Biochemist: The target is a helix-turn-helix domain-containing protein from the Vibrio harveyi group: NGQMNEDKLLSFGDRVRKARAMHSPKLNQYQLAERAGLKQSTISRIEKGDFQGTAKLVELAAALNVSPIWLSTGEGDMKPQGGDEHSELQRLSHAVQRLGLNREQVEELVNQAIIIATKMI

The starting nanobody, numbered sequentially rather than by an antibody scheme, is: QVQLVETGGGLVQAGGSLRLSCVASGGISSIQYMGWFRQAPGKERDFVAGISMSKGKTYYQDSVKGRFTISRDNAKNTVYLQMNSLKPEDTAVYYCKAIVRVYGSVYGDKSVWGRGTLVTVSS

A model of the two together, with the target as the first chain:
Amino acid sequence: NGQMNEDKLLSFGDRVRKARAMHSPKLNQYQLAERAGLKQSTISRIEKGDFQGTAKLVELAAALNVSPIWLSTGEGDMKPQGGDEHSELQRLSHAVQRLGLNREQVEELVNQAIIIATKMI
Amino acid sequence: QVQLVETGGGLVQAGGSLRLSCVASGGISSIQYMGWFRQAPGKERDFVAGISMSKGKTYYQDSVKGRFTISRDNAKNTVYLQMNSLKPEDTAVYYCKAIVRVYGSVYGDKSVWGRGTLVTVSS
């Protein structure tokens, strides 16, 4: 209802702040940064909208325990999605395995794919 | 950098109407969403209404549905909030908000806020 409608009017930084505040106990910026492998100053800049990097969306979403799609776009359920809900994504997963991409390459692929997807909406 | 200017606030009797305007200006390449939030004295800032600048889809808090209408004029980068059947509970400072895309970043947007315009609804 109203809360889902509001998520479209949140920036990326607003969604990060919202997700931190919903933890019990609340995560402060330092705790989030530690979990995500980022500096606290980076989290502060992200939340203010001042950060221009292409950093670690998947790691940040995992540290916050939220869906990376929701975090990057405001679309869908805030909670992480655990199942295979799209057969096309299964094909991509199998291709990644066959190509032998390491973890860092997979993380970069996912980050770029999400950037592309945000342009489609 | 995008700047937002709200106009149209004022004093109105319960049952009356007001129309707020929010004009966006600046060198930012695109605004994805615009909308209105309000803050009553002693309360947190609450969502009121929003609109997609590209698709025109509108979003409303339940308490204002049927009374408030958000609309846009993309040629002017302006968003309007028509507020009808106003109640004393609608008294607040109304803030315009924009979600602005910043190209080249996975964190690709930021929030911009206006200065606010006061709406007072007397009984």
């Amino acid at each position: 209802n109203g809360q889902m409608n509001e998520d479209k009017l949140l920036s990326f930084g607003d969604r990060v702040r919202k997700a931190r505040a919903m933890h019990s106990p609340k995560l402060n910026q330092y705790q989030l940064a530690e979990r995500a492998g980022l500096k606290q100053s980076t989290i502060s800049r992200i939340e203010k909208g001042d950060f221009q990097g292409t950093a670690k969306l998947v790691e940040l979403a995992a540290a916050l325990n939220v869906s990376p799609i929701w975090l990057s776009t405001g679309e869908g359920d805030m909670k992480p999605q655990g199942g295979d809900e799209h057969s096309e994504l299964q094909r991509l997963s199998h291709a990644v395995q066959r190509l032998g991409l390491n973890r860092e390459q997979v993380e970069e692929l996912v980050n770029q794919a999400i950037i592309i997807a945000t342009k489609m909406i | 950098q995008v700047q937002l200017v709200e106009t149209g606030g004022g004093l109105v009797q319960a049952g009356g109407s007001l129309r707020l305007s929010c004009v966006a200006s600046g060198g930012i390449s695109s605004i994805q969403y615009m909308g209105w939030f309000r803050q009553a004295p002693g309360k947190e800032r609450d969502f009121v209404a929003g609109i997609s600048m590209s698709k025109g889809k509108t979003y409303y808090q339940d308490s204002v549905k049927g009374r408030f209408t958000i609309s846009r004029d993309n040629a002017k980068n302006t968003v309007y909030l028509q507020m009808n059947s106003l109640k004393p509970e609608d008294t607040a400072v109304y803030y315009c908000k924009a979600i602005v895309r910043v190209y080249g970043s996975v964190y690709g947007d930021k929030s911009v806020w206006g200065r606010g315009t006061l709406v007072t609804v007397s009984s």

Structural biologist: Every structure and binding effect we discuss is computed, not measured.

Biochemist: Round one is Y33P/Y107H/S111N. The binder's Y33, in CDR1, rests on target K8 and L9. In CDR3, Y107 contacts target F12 and A55, and S111 hydrogen-bonds to target D14. Is this predicted to bind better?

Structural biologist: No, far worse, with no reliable pose. Replacing both tyrosines may remove too much nonpolar surface, but the edits can't be separated.

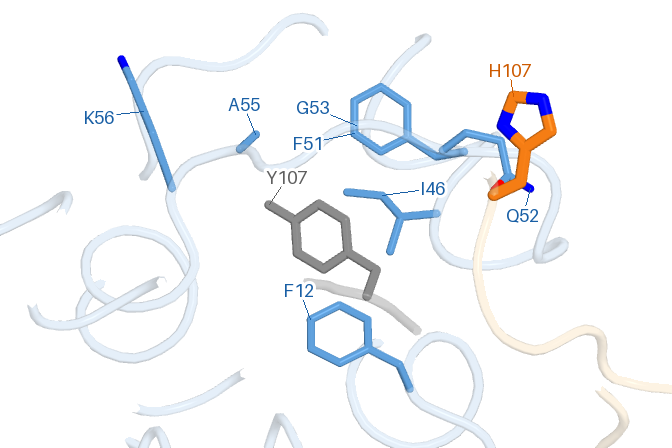
Y107H is overlaid on the parent's pose near target F12 and A55, with the old side chain gray, the new orange and target residues blue. Each close-up shows one of several predicted models, with close polar atoms joined by dashes; some don't hold up in repeat predictions, and the text doesn't count them.

Biochemist: Does Y33R/G108M/K110Y damage predicted binding? In CDR3, G108 has no steady partner and K110 lies against target G49.

Structural biologist: It doesn't; binding is about level, and the parent stays. M108 reaches target F12 and F51, but R33 keeps only K8, Y107 loses its packing on A55, and Y110 just grazes S11 and G49. Gains and losses may cancel.

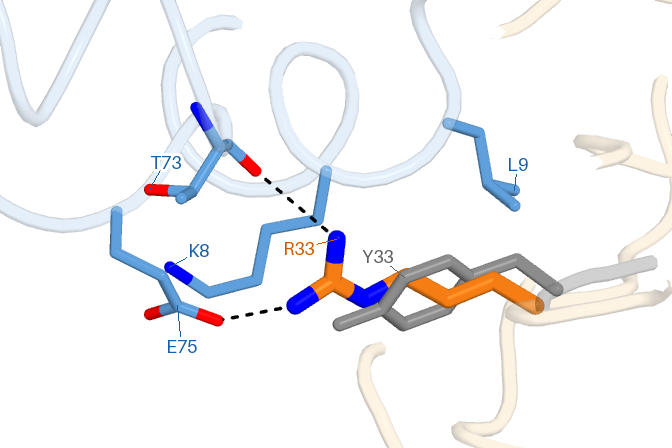
Y33R is shown with target K8, L9, T73 and E75.

Biochemist: V102Y/S111R changes a CDR3 valine that brushes target Q52, and the serine bonded to target D14. The predicted effect?

Structural biologist: Negative, strongly. No trustworthy pose emerges. Arginine could pair with aspartate in principle, but either larger side chain may crowd the interface.

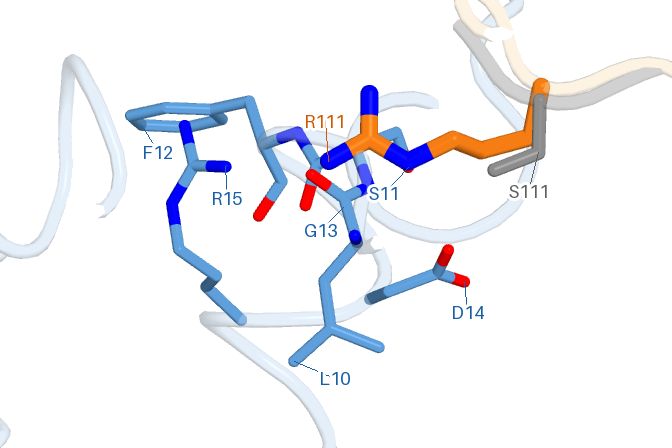
S111R is overlaid on the parent's pose near target S11 and D14.

Biochemist: V106H/Y107V/K110T alters CDR3 residues touching target I115, F12 and A55, and G49, respectively. Is predicted binding up, down or flat?

Structural biologist: Flat, so the parent stays. Contacts rearrange: H106 meets target G53 and T54, V107 skims S72, and T110 meets Q52. The binder's S111 loses D14, while its Y33 bonds to E75, R101 reaches T73 and V102 settles on Q52, perhaps compensating.

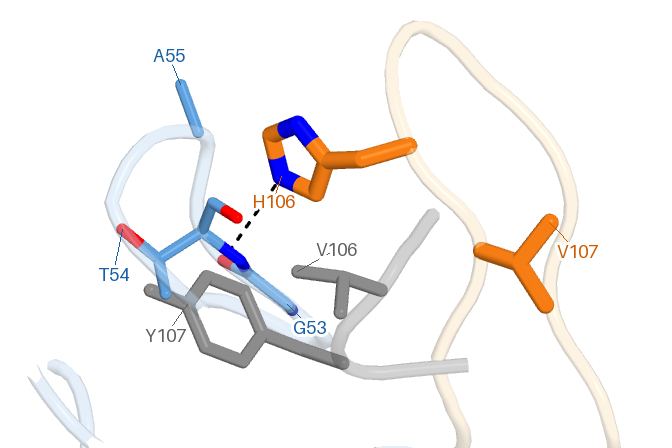
Y107V and V106H appear near target G53, T54 and A55, with the old binder overlaid on the new pose.

Biochemist: Next is G35Y/S105Q/D109H. G35, in CDR1, grazes target L9. In CDR3, S105 contacts target Q52 and bonds to G53's backbone, while D109 contacts S11 and bonds to F12's backbone. Is this a better binder in the model?

Structural biologist: No, much worse, without a dependable pose. Every replacement is larger, so crowding is plausible.

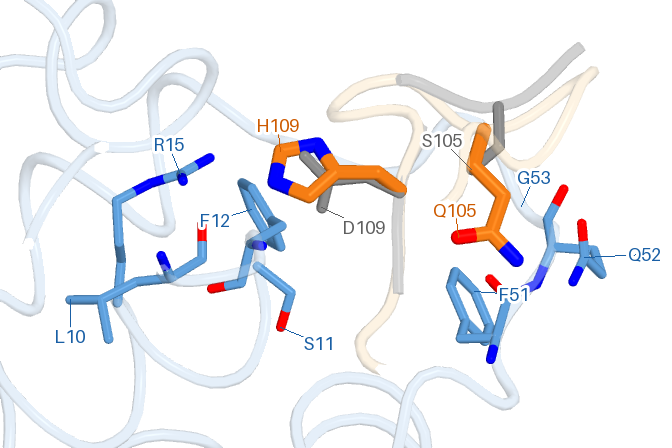
D109H and S105Q are overlaid on the parent's pose near target S11, F12, Q52 and G53.

Biochemist: Does Y33K/Y59F harm predicted binding? Y33 lies on target K8 and L9, and Y59, in CDR2, on N5 and K8.

Structural biologist: It doesn't; binding improves, and this becomes the parent. K33 hydrogen-bonds to target K8's backbone, while F59 keeps the same partners without a hydroxyl. Lysine's reach may suit that backbone oxygen, though either edit could supply the gain.

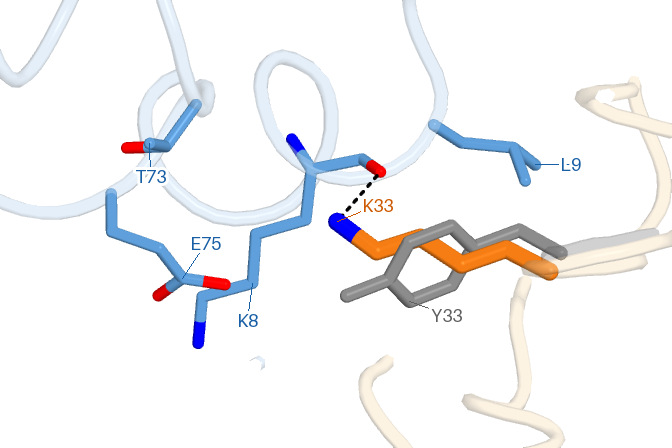
Y33K is shown beside target K8, L9, T73 and E75.

Biochemist: K33Q/I99L replaces that lysine and a CDR3 isoleucine lying across target L9, L10 and S11. What's the predicted effect?

Structural biologist: Sharply negative, and the binder has no convincing placement. Both edits look mild, but the lysine's charge or the isoleucine's branching may matter.

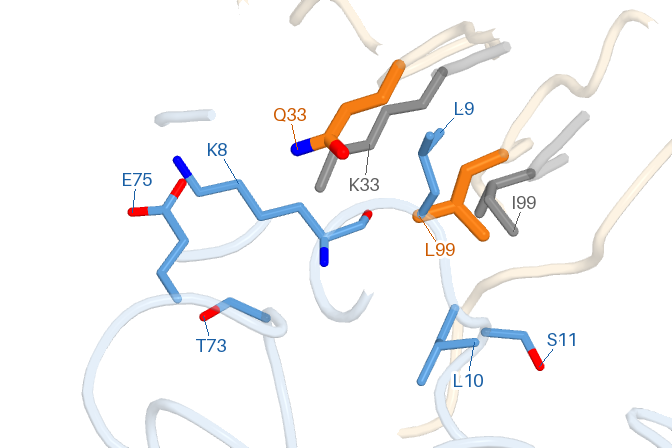
I99L and K33Q are shown with target K8, L9, L10 and S11.

Biochemist: K33Q/K97E also changes K97 in CDR3, which bonds to target L9's backbone and forms a salt bridge with D14. Which way does the prediction go?

Structural biologist: Far down, with no credible pose. Glutamate would probably repel target D14 and cannot donate that hydrogen bond. Still, K33Q features in both of these losses.

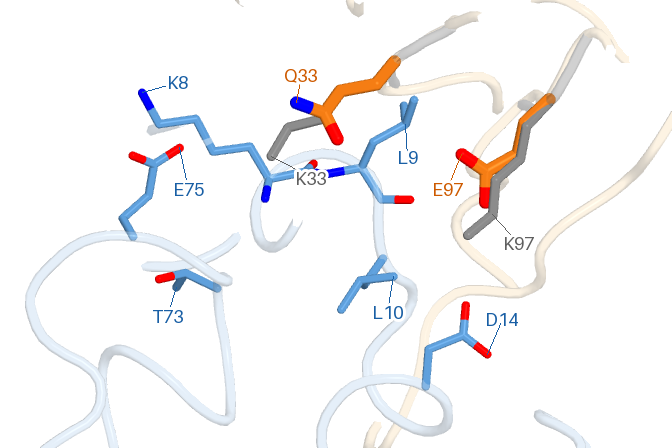
K33Q and K97E are overlaid on the parent's pose near target K8, L9 and D14.

Biochemist: Is R101L/V106I/S111G predicted to bind better? In this parent's CDR3, R101 brushes target K119, V106 contacts T54 and I115, and S111 bonds to D14.

Structural biologist: No, worse. L101 finds target T118, and I106 finds target A55, N111 and I114, but G111 only grazes S11. The new packing may not repay the lost bond to D14.

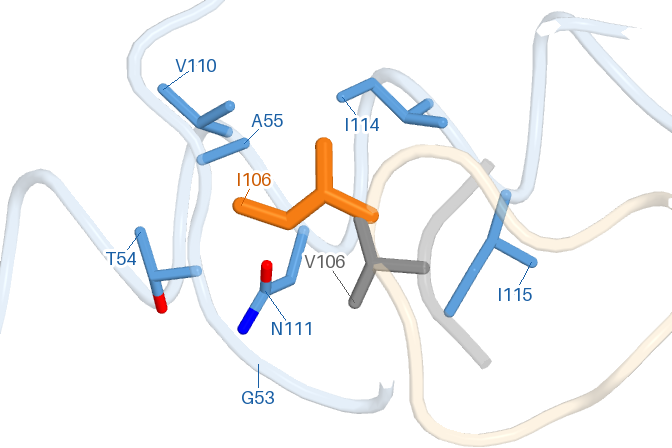
V106I is shown with target A55, N111, I114 and I115.

Biochemist: Now V106S/Y107F/G108M. V106 touches target T54 and I115, Y107 sits against F12, A55, L57 and I114, and G108 has no stable contact. Does predicted binding suffer?

Structural biologist: It doesn't; it improves, giving a new parent. S106 has no steady partner, F107 keeps target F12 and A55, and M108 meets F12 and I46. Flexible methionine plausibly suits this hydrophobic patch, but G108M also appeared in a neutral round, so its companions may matter.

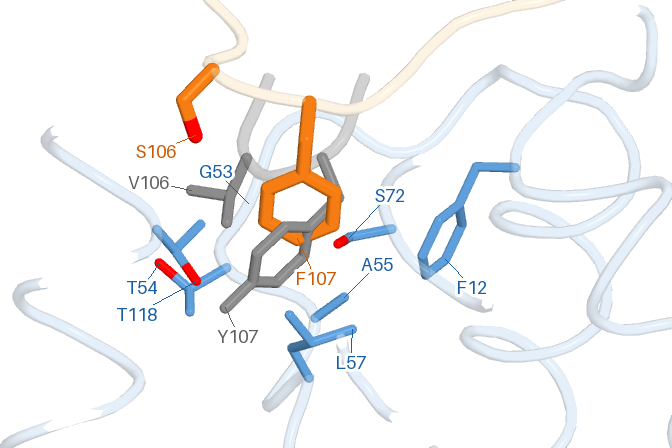
Y107F and V106S are shown near target F12, T54, A55 and L57.

Biochemist: F59K/V102Q replaces the ring on target N5 and K8, and a valine skimming G49, F51 and Q52. Your word for the predicted effect?

Structural biologist: Negative, by a wide margin, with no reliable pose. Lysine sacrifices aromatic packing and brings positive charge near target K8, a possible cause alongside V102Q.

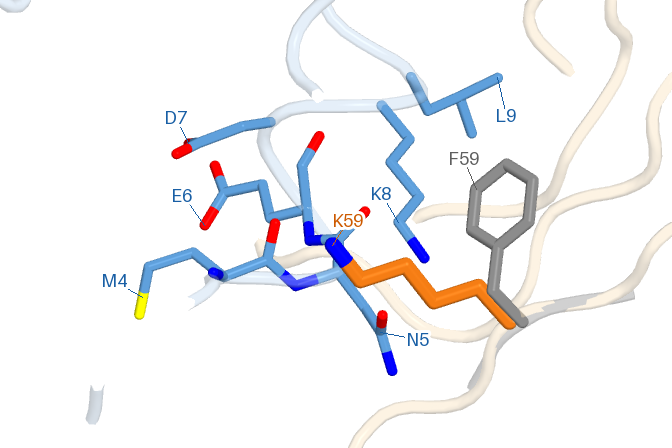
F59K is overlaid on the parent's pose near target N5, K8 and L9.

Biochemist: Up, down or flat in the model for F59Y/M108F/K110Y? F59 rests on target N5 and K8, M108 on F12 and I46, and K110 brushes S11, K48 and G49.

Structural biologist: Down, a long way. Y59 and Y110 keep the same partners, F108 adds target F51 and A55, and F107 gains S72. The contacts don't explain the drop.

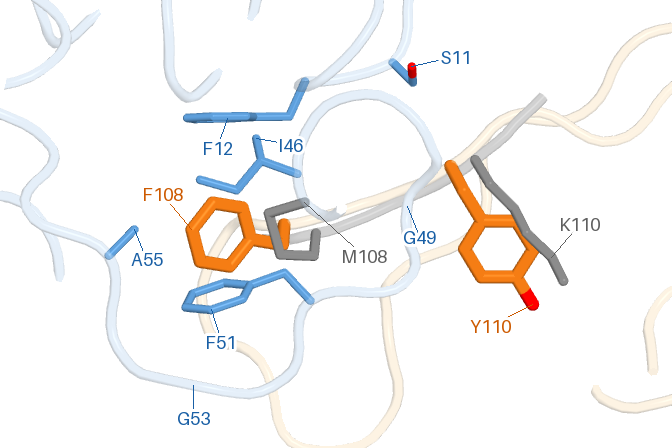
M108F and K110Y are shown with target F12, I46, G49 and F51.

Biochemist: G35F/I99M/D109V changes the glycine beside target L9, the isoleucine over L9 to S11, and the aspartate bonded to F12's backbone. Is it predicted to be better?

Structural biologist: No, far worse, and no pose is dependable. A ring at 35 may again lack room, though both other edits also disturb contacts along this stretch.

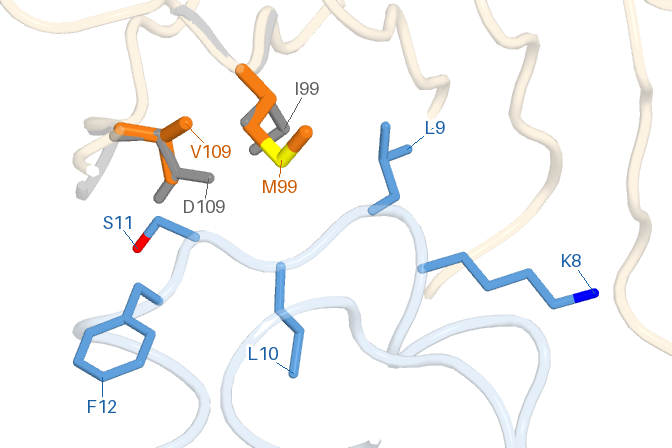
D109V and I99M are overlaid on the parent's pose along target L9 to F12.

Biochemist: Does K33S/F59Y/D109S hurt predicted binding? The old residues engage target K8's backbone, N5 and K8, and S11 and F12, respectively.

Structural biologist: It does, badly. The replacements keep those contacts, but the framework slips: binder F37 loses target E6, while F47 and Y60 lose N5. That suggests a shift in how the binder sits.

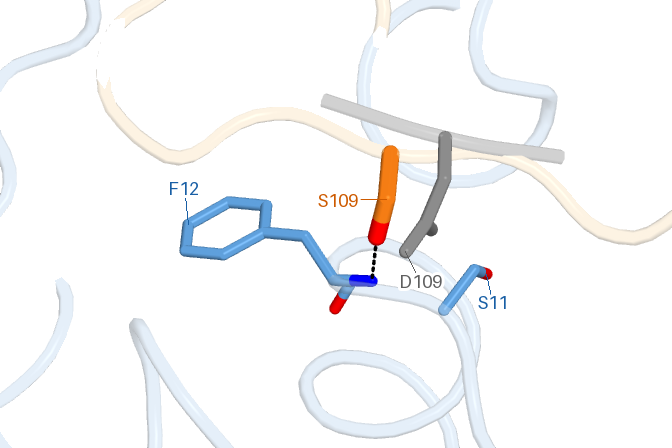
D109S is shown beside target S11 and F12.

Biochemist: What's the predicted effect of F59Y/I99P/Y103L? F59 contacts target N5 and K8, I99 spans L9 to S11, and Y103, in CDR3, grazes Q52.

Structural biologist: Strongly negative. Y59 keeps its partners, but P99 holds only target L9 and L103 has no steady contact. That is despite F107 gaining target S72, and K110 gaining G49 and a salt bridge with D50. Proline may distort the loop, although F59Y recurs in these losses too.

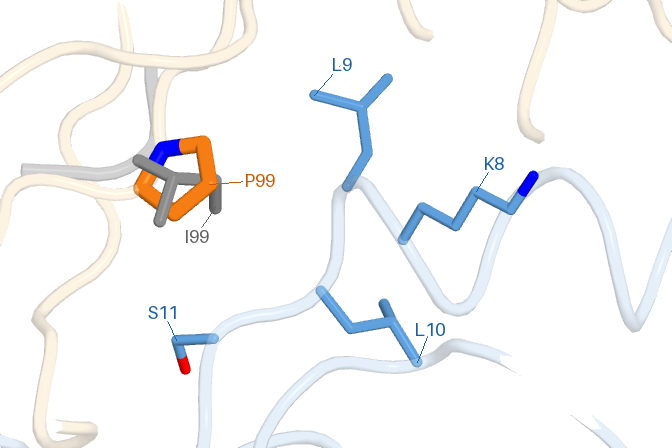
I99P is shown with target L9, L10 and S11.

Biochemist: V102Q/D109W replaces the valine near target G49, F51 and Q52, and the aspartate at S11 and F12. Up, down or flat, as computed?

Structural biologist: Steeply down, with no convincing pose. Tryptophan may be too bulky against the target's backbone, but V102Q was also in an earlier loss.

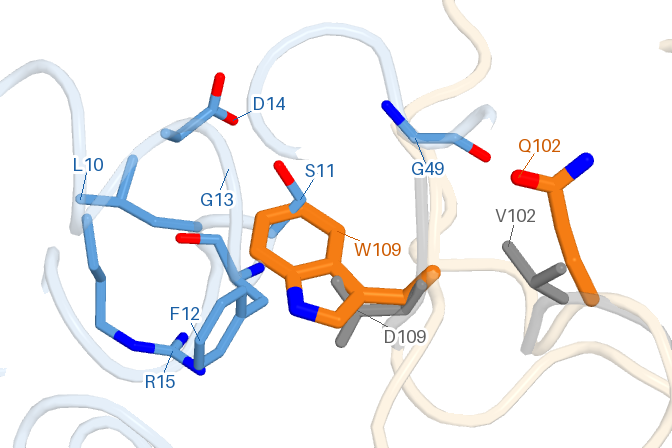
D109W and V102Q are overlaid on the parent's pose near target S11, F12 and G49.

Biochemist: Is V102R/K110Y/S111N predicted to bind better? V102 skims target G49, F51 and Q52, K110 skims S11, K48 and G49, and S111 bonds to D14.

Structural biologist: Yes, better, and it becomes the parent. R102 bonds to target G49's backbone and forms a salt bridge with D50. Y110 only brushes S11 and G49, while N111 preserves the D14 bond. The new charge pair is the likeliest contributor, though it isn't isolated. S111N was also in round one, so that loss probably owed more to its companions.

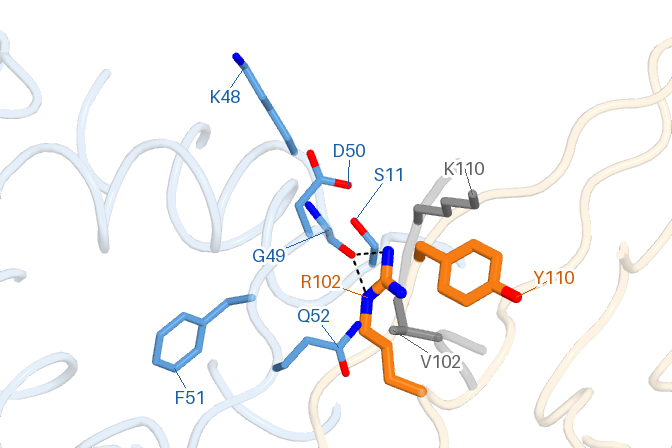
V102R and K110Y are shown with target S11, G49 and D50.

Biochemist: Which design is best overall?

Structural biologist: That last one, carrying Y33K/Y59F/V102R/V106S/Y107F/G108M/K110Y/S111N. It is predicted to bind far better than the start, with moderate confidence in its interface: QVQLVETGGGLVQAGGSLRLSCVASGGISSIQKMGWFRQAPGKERDFVAGISMSKGKTFYQDSVKGRFTISRDNAKNTVYLQMNSLKPEDTAVYYCKAIVRRYGSSFMDYNVWGRGTLVTVSS

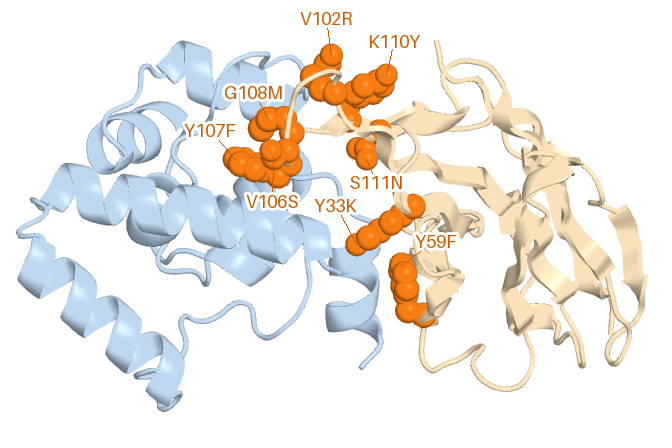
The final complex shows the target in pale blue and the binder in pale orange, with side chains that differ from the start as orange spheres.

Biochemist: So what does this target want from a binder?

Structural biologist: The predictions favor hydrophobic cover in two places. The binder's F37, F47, F59 and I99 gather around target L9 and its neighbors. F107 and flexible M108 share target F12, with F107 extending to A55, L57 and I115, and M108 to I46.

Around these, they favor polar partners for the target's backbone and acidic residues. The binder's K33 bonds to the backbone at K8 and T73, and D109 to that at F12. K97 pairs with target D14, R102 pairs with D50, and a modest hydrogen-bonding residue at 111, serine or asparagine, also meets D14.

The predictions lean against rings at binder position 35, a negative charge at 97, and replacing I99 or D109. Once K33 and F59 are in place, every variant changing either fares far worse. These edits all came in combinations, so each warning is an inference, and extra contacts alone don't ensure better predicted binding.